# Nanobody substitutions against a PTS EIIB type-3 domain protein

The target is a PTS EIIB type-3 domain-containing protein from Eubacteriales.

Target sequence: MKKFLVICKNTGQATAFKRVVLEHSEDNNLPIKWFFADDKNYLNTISEEGVDLVLISPEVILIEKQIKEALDKKGIEYFSMKPIDFGLRRMEKLMPMLEPYINKQD

Starting nanobody: QVQLVETGGGLVQPGGSLKLSCAASGSIDDLFRMGWYRQAPGKQRELVATMRDNGSIISEDSVKGRFTISRDNAKNTVYLQMNSLKPEDTAVYYCNALTLEGQGDEYWGQGTQVTVSS

The site spans a helical face of the target (T15, K18, R19, L22, E23, E26, D27) and a neighboring strand (W34, F35, F36). Numbering is sequential along each chain, not an antibody scheme.

All structures and binding changes here are computed, and none is confirmed by measurement. Every substitution is in the nanobody, and each mutant is built on and compared with the running best.

## F32V + D53L + L100I + G102I

Q: F32 (CDR1) rests on target R19, L22 and E23, and D53 (CDR2) pairs with target R19. In CDR3, L100 covers target T15, K18 and R19, and both L100 and G102 form backbone hydrogen bonds to that lysine. Is F32V + D53L + L100I + G102I likely to hurt the interaction?

A: Yes, it is predicted to. No reliable pose emerges, and no single substitution can be blamed.

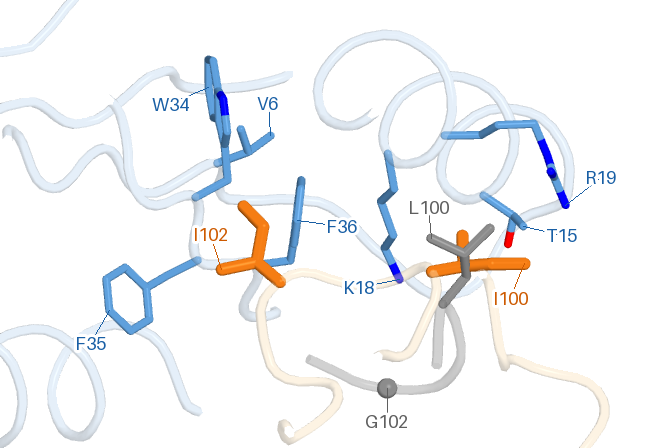
L100I and G102I overlaid on the earlier pose near target T15, K18 and R19, with old side chains gray, new ones orange and target residues blue. These views use one predicted model apiece and draw its polar contacts as dashes; a bond that most other predictions lack is treated as absent in the text.

## L98N

Q: L98 in CDR3 touches target L22. Would L98N be worth keeping?

A: No, predicted binding declines. The nanobody's placement becomes uncertain, perhaps because a polar amide suits this spot less than leucine.

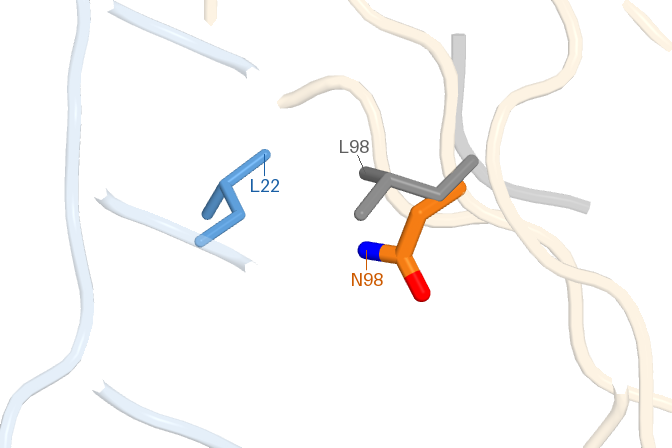
L98N beside target L22.

## F32E

Q: F32 lies against target R19, L22 and E23. Is F32E worth it?

A: Probably not; binding is predicted to fall. No clear pose remains, plausibly because a negative charge replaces the ring near target E23 and E26.

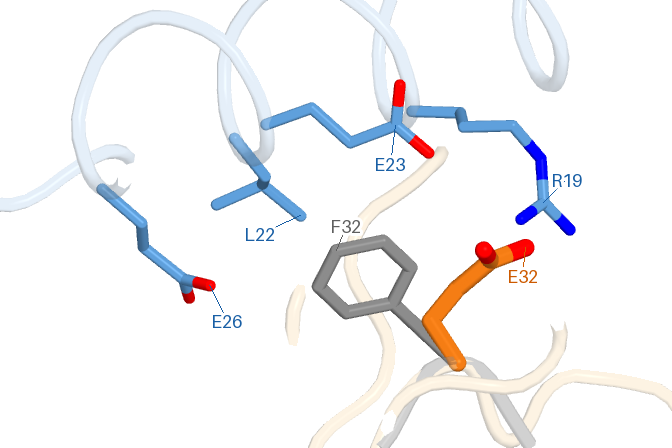
F32E overlaid on the earlier pose, with target R19, L22, E23 and E26.

## R52K

Q: R52 in CDR2 touches target E23 and forms salt bridges with target E26 and D27. True or false: R52K strengthens binding.

A: False; modelled binding weakens, and the pose is uncertain. Lysine keeps the charge, so arginine's broader, forked tip probably matters for bridging two acids.

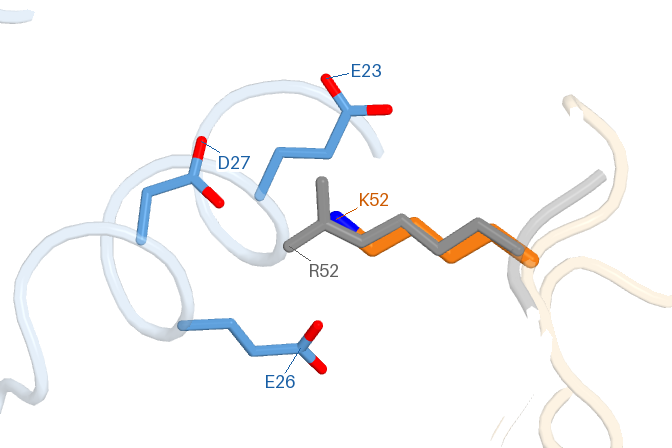
R52K with target E23, E26 and D27.

## E101R

Q: E101 in CDR3 has no lasting target contact. Is E101R likely to hurt the interaction?

A: No, it is predicted to help, and this mutant becomes the running best. R101 only grazes target N10 and K18, while G102 gains a backbone hydrogen bond to target N10. L98 leaves target L22, and D53 nears the like-charged target E23. A shifted loop may contribute, but the contacts offer no clear explanation.

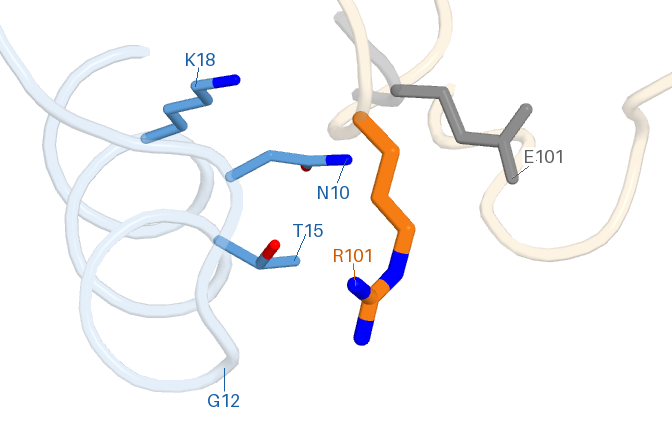
E101R with target N10, G12, T15 and K18.

## L31F + F32Y + Q103N + G104L

Q: L31 (CDR1) and G104 (CDR3) lack steady contacts. F32 meets target R19, L22 and E23, and Q103 (CDR3) now touches target A37 and N41. Would L31F + F32Y + Q103N + G104L be worth keeping?

A: Yes, predicted binding improves greatly, and all four are carried forward. Y32 keeps the ring's contacts and adds a hydrogen bond to target E26. N103 lies along target F35 and F36, hydrogen-bonding to the latter's backbone. L104 nestles among target K18, L22, W34 and F36, while F31 finds no steady partner. The G102 bond to target N10 disappears, as does the close approach of D53 to target E23. Added hydrogen bonds and nonpolar contact probably help, though no substitution can be credited alone.

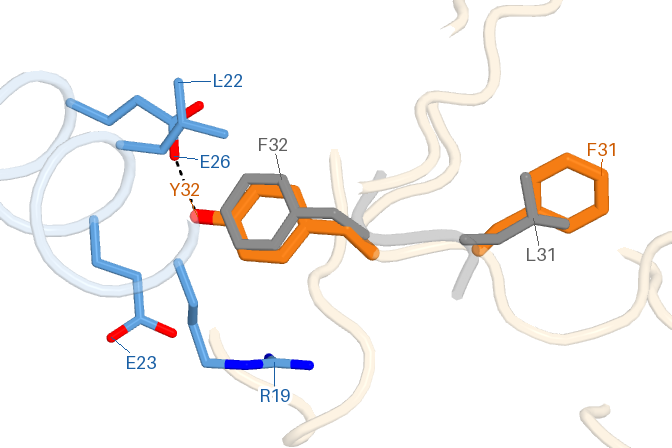
F32Y and L31F with target R19, L22, E23 and E26.

## L100T

Q: L100 sits on target T15 and R19, with a backbone bond to target K18. Is L100T worth it?

A: Probably not; binding is predicted to fall sharply. T100 merely brushes the helix, and N103 loses its contact with target F35 and its bond to target F36. Threonine seems too short or polar to seat the loop.

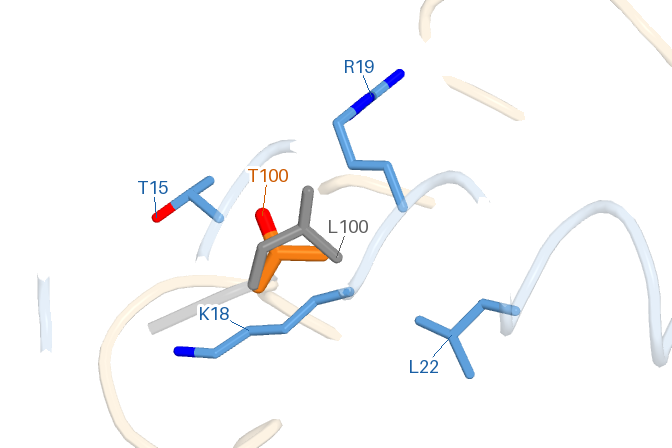
L100T with target T15, K18, R19 and L22.

## L104Q

Q: L104 contacts target K18, L22, W34 and F36. True or false: L104Q strengthens binding.

A: False; computed binding weakens. Q104 holds no steady contact, and N103 loses its hydrogen bond to the strand, although Y32, L98 and L100 gain helix contacts. This largely nonpolar patch probably suits leucine better than an amide.

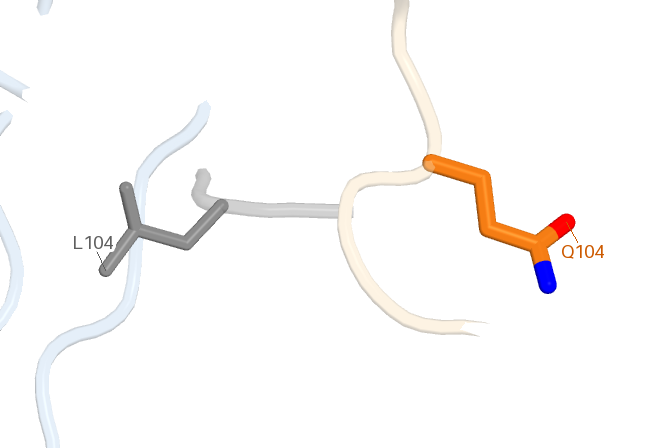
L104Q with the old binder overlaid on the new pose, and no target residue near enough to draw.

## Y32M + R52H + D53K + I58D

Q: Y32 lies on the helix, bonding to target E26. R52 bridges target E26 and D27, D53 pairs with target R19, and I58 (CDR2) touches target E26. Is Y32M + R52H + D53K + I58D likely to hurt?

A: Yes, a large loss is predicted, with no dependable pose. K53 and D58 would each face a like charge, though their effects cannot be separated from the others.

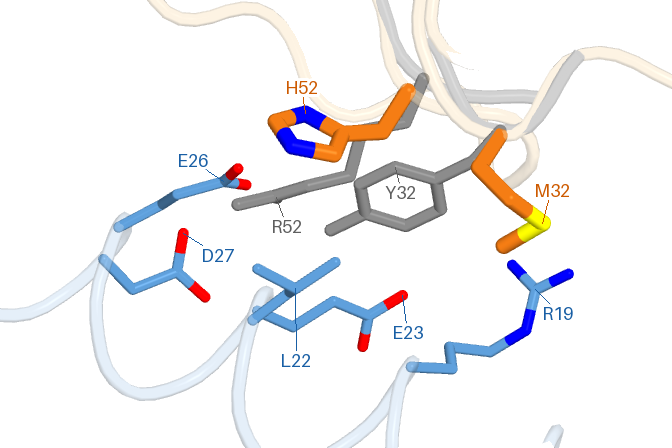
Y32M and R52H overlaid on the earlier pose, with target R19, E23, E26 and D27.

## Y32D

Q: Y32 covers target R19, L22 and E23 and bonds to target E26. Would Y32D be worth keeping?

A: No, predicted binding declines steeply, and the pose is unresolved. As with F32E, trading a ring for an acid probably costs packing and adds repulsion.

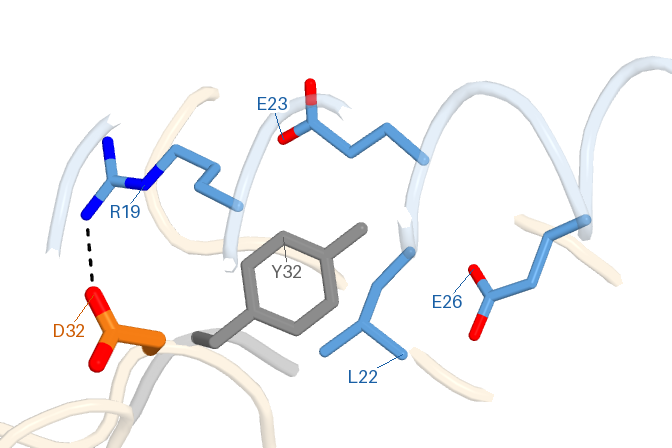
Y32D with target R19, L22, E23 and E26.

## R33Y + R52Y + L100S + R101K

Q: R33 (CDR1) pairs with target E26, and R52 with target E26 and D27. L100 rests on target T15 and R19, and R101 grazes target K18. Is R33Y + R52Y + L100S + R101K worth it?

A: Probably not; a large fall is predicted, without a trustworthy pose. Losing both arginines' salt bridges and the leucine's packing could all contribute.

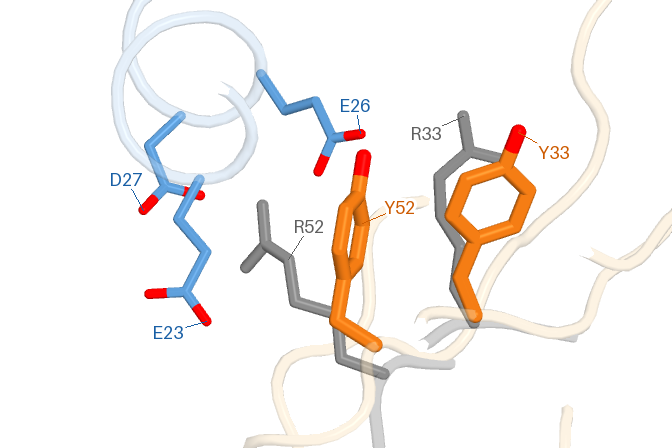
R52Y and R33Y overlaid on the earlier pose, with target E23, E26 and D27.

## L100V

Q: L100 contacts target T15 and R19 and bonds to target K18. True or false: L100V strengthens binding.

A: False; modelled binding is far weaker. V100 keeps the backbone bond and touches target K18 and R19 but misses target T15. N103 again loses its hydrogen bond, though R52 gains a salt bridge to target E23. Valine is nonpolar, so this result and L100T together suggest that leucine's reach matters.

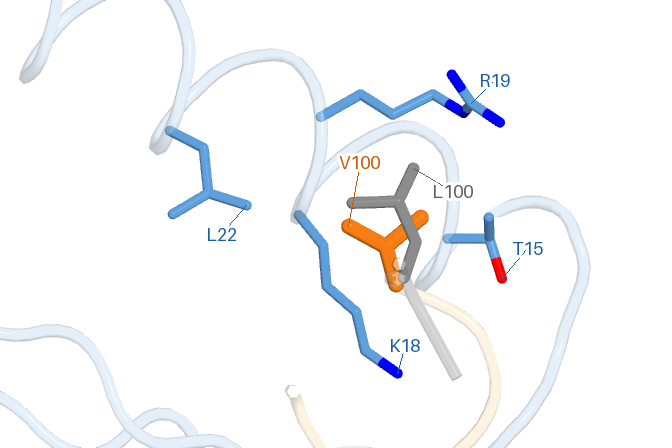
L100V with target T15, K18, R19 and L22.

## D53E

Q: D53 forms a salt bridge with target R19. Is D53E likely to hurt the interaction?

A: No, it is expected to help, and it joins the running best. The bridge persists, Y32 adds packing against target E26, and target K18 now touches L100 instead of L104. The longer acid may hold its partner while letting neighboring loops settle.

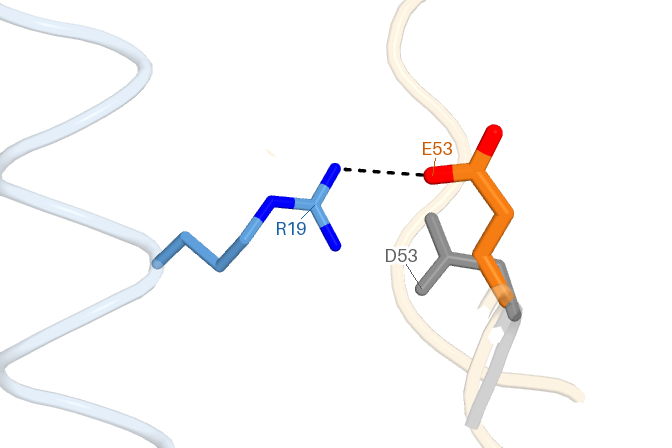
D53E beside target R19.

## N103E

Q: N103 touches target F35 and F36 and bonds to the latter's backbone. Would N103E be worth keeping?

A: No, predicted binding declines. E103 touches only target A37. Glutamate is longer and lacks the amide's hydrogen-bond donor, either of which could spoil the fit.

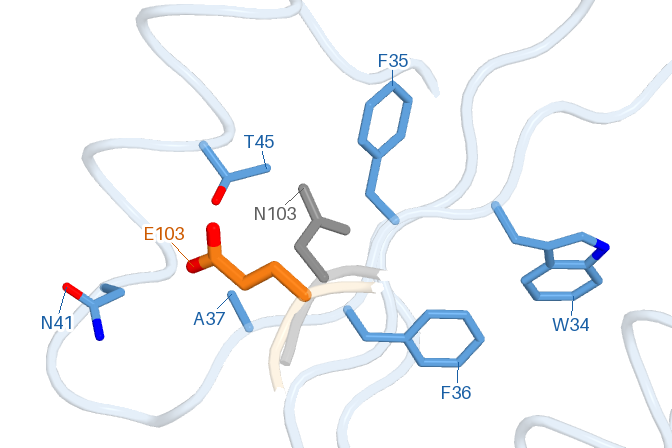
N103E with target F35, F36, A37 and N41.

## R52K + L100I + G102S + L104F

Q: R52 bridges target E26 and D27, and L100 covers target T15, K18 and R19. G102 bonds to target K18, and L104 meets target L22 and F36. Is R52K + L100I + G102S + L104F worth it?

A: Probably not; binding is predicted to drop heavily, and no convincing pose appears. R52K was unfavorable alone on the starting design, and reshaping CDR3 may add to the cost.

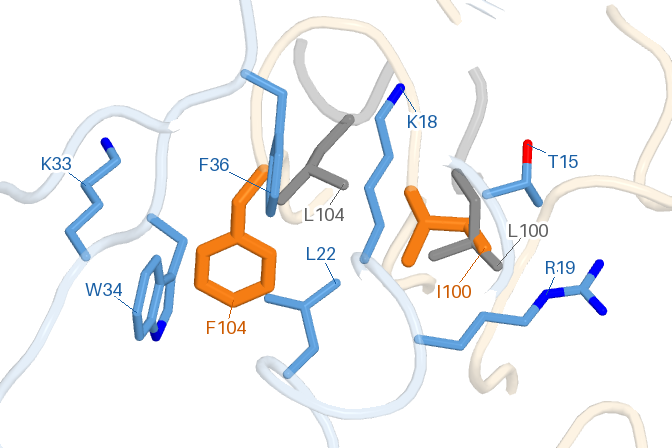
L100I and L104F with target T15, K18, R19, L22 and F36.

## F31Y + R52D + L100F + N103S

Q: F31 skims target R19, and R52 pairs with target E26 and D27. L100 lies on target T15, K18 and R19, and N103 on target F35 and F36. True or false: F31Y + R52D + L100F + N103S strengthens binding.

A: False; computed binding is much weaker, and the pose is unreliable. Reversing the charge at position 52 is a plausible cause, though it is not isolated.

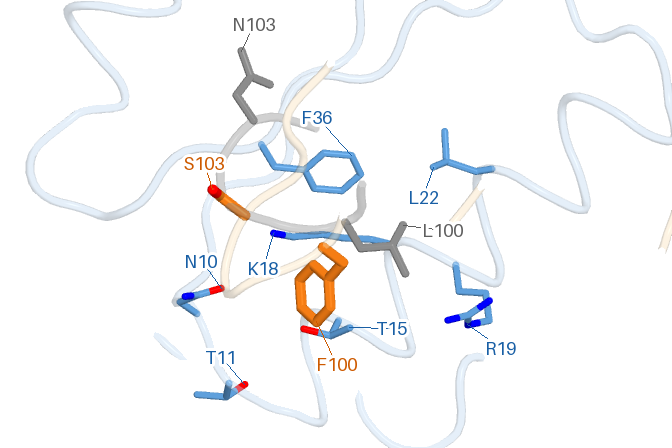
L100F and N103S overlaid on the earlier pose, with target T15, K18, R19 and F36.

## The overall best design

The best design carries L31F + F32Y + D53E + E101R + Q103N + G104L. It is predicted to bind far better than the start, with a confidently modelled interface.

Final sequence: QVQLVETGGGLVQPGGSLKLSCAASGSIDDFYRMGWYRQAPGKQRELVATMRENGSIISEDSVKGRFTISRDNAKNTVYLQMNSLKPEDTAVYYCNALTLRGNLDEYWGQGTQVTVSS

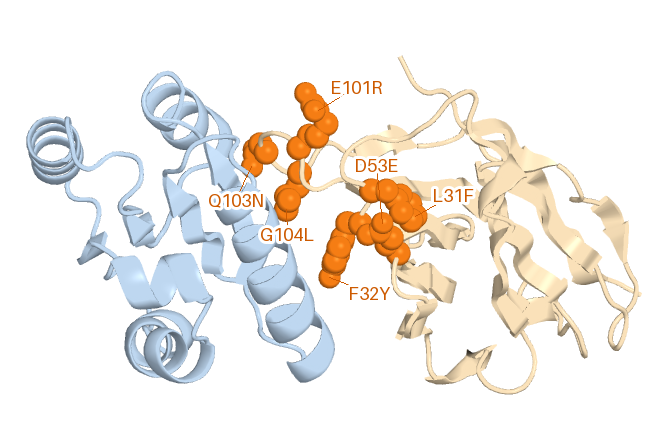
The final complex, with the target pale blue, the binder pale orange and side chains that differ from the start as orange spheres.

## What this target wants

Along the target helix, the predictions favor complementary charges: binder arginines at 33 and 52 facing the acidic patch of target E26 and D27, and glutamate at 53 facing target R19. They also favor an aromatic ring at binder position 32, where tyrosine can both pack and hydrogen-bond.

In CDR3, they favor leucine at 100, with backbone bonds from it and G102 to target K18, and arginine over glutamate at 101. Asparagine at 103 engages the target strand, and leucine at 104 spans target L22 and F36.

They argue against binder acids at 32 or 103, shorter side chains at 100, polar amides at 98 or 104, and even the conservative lysine at 52.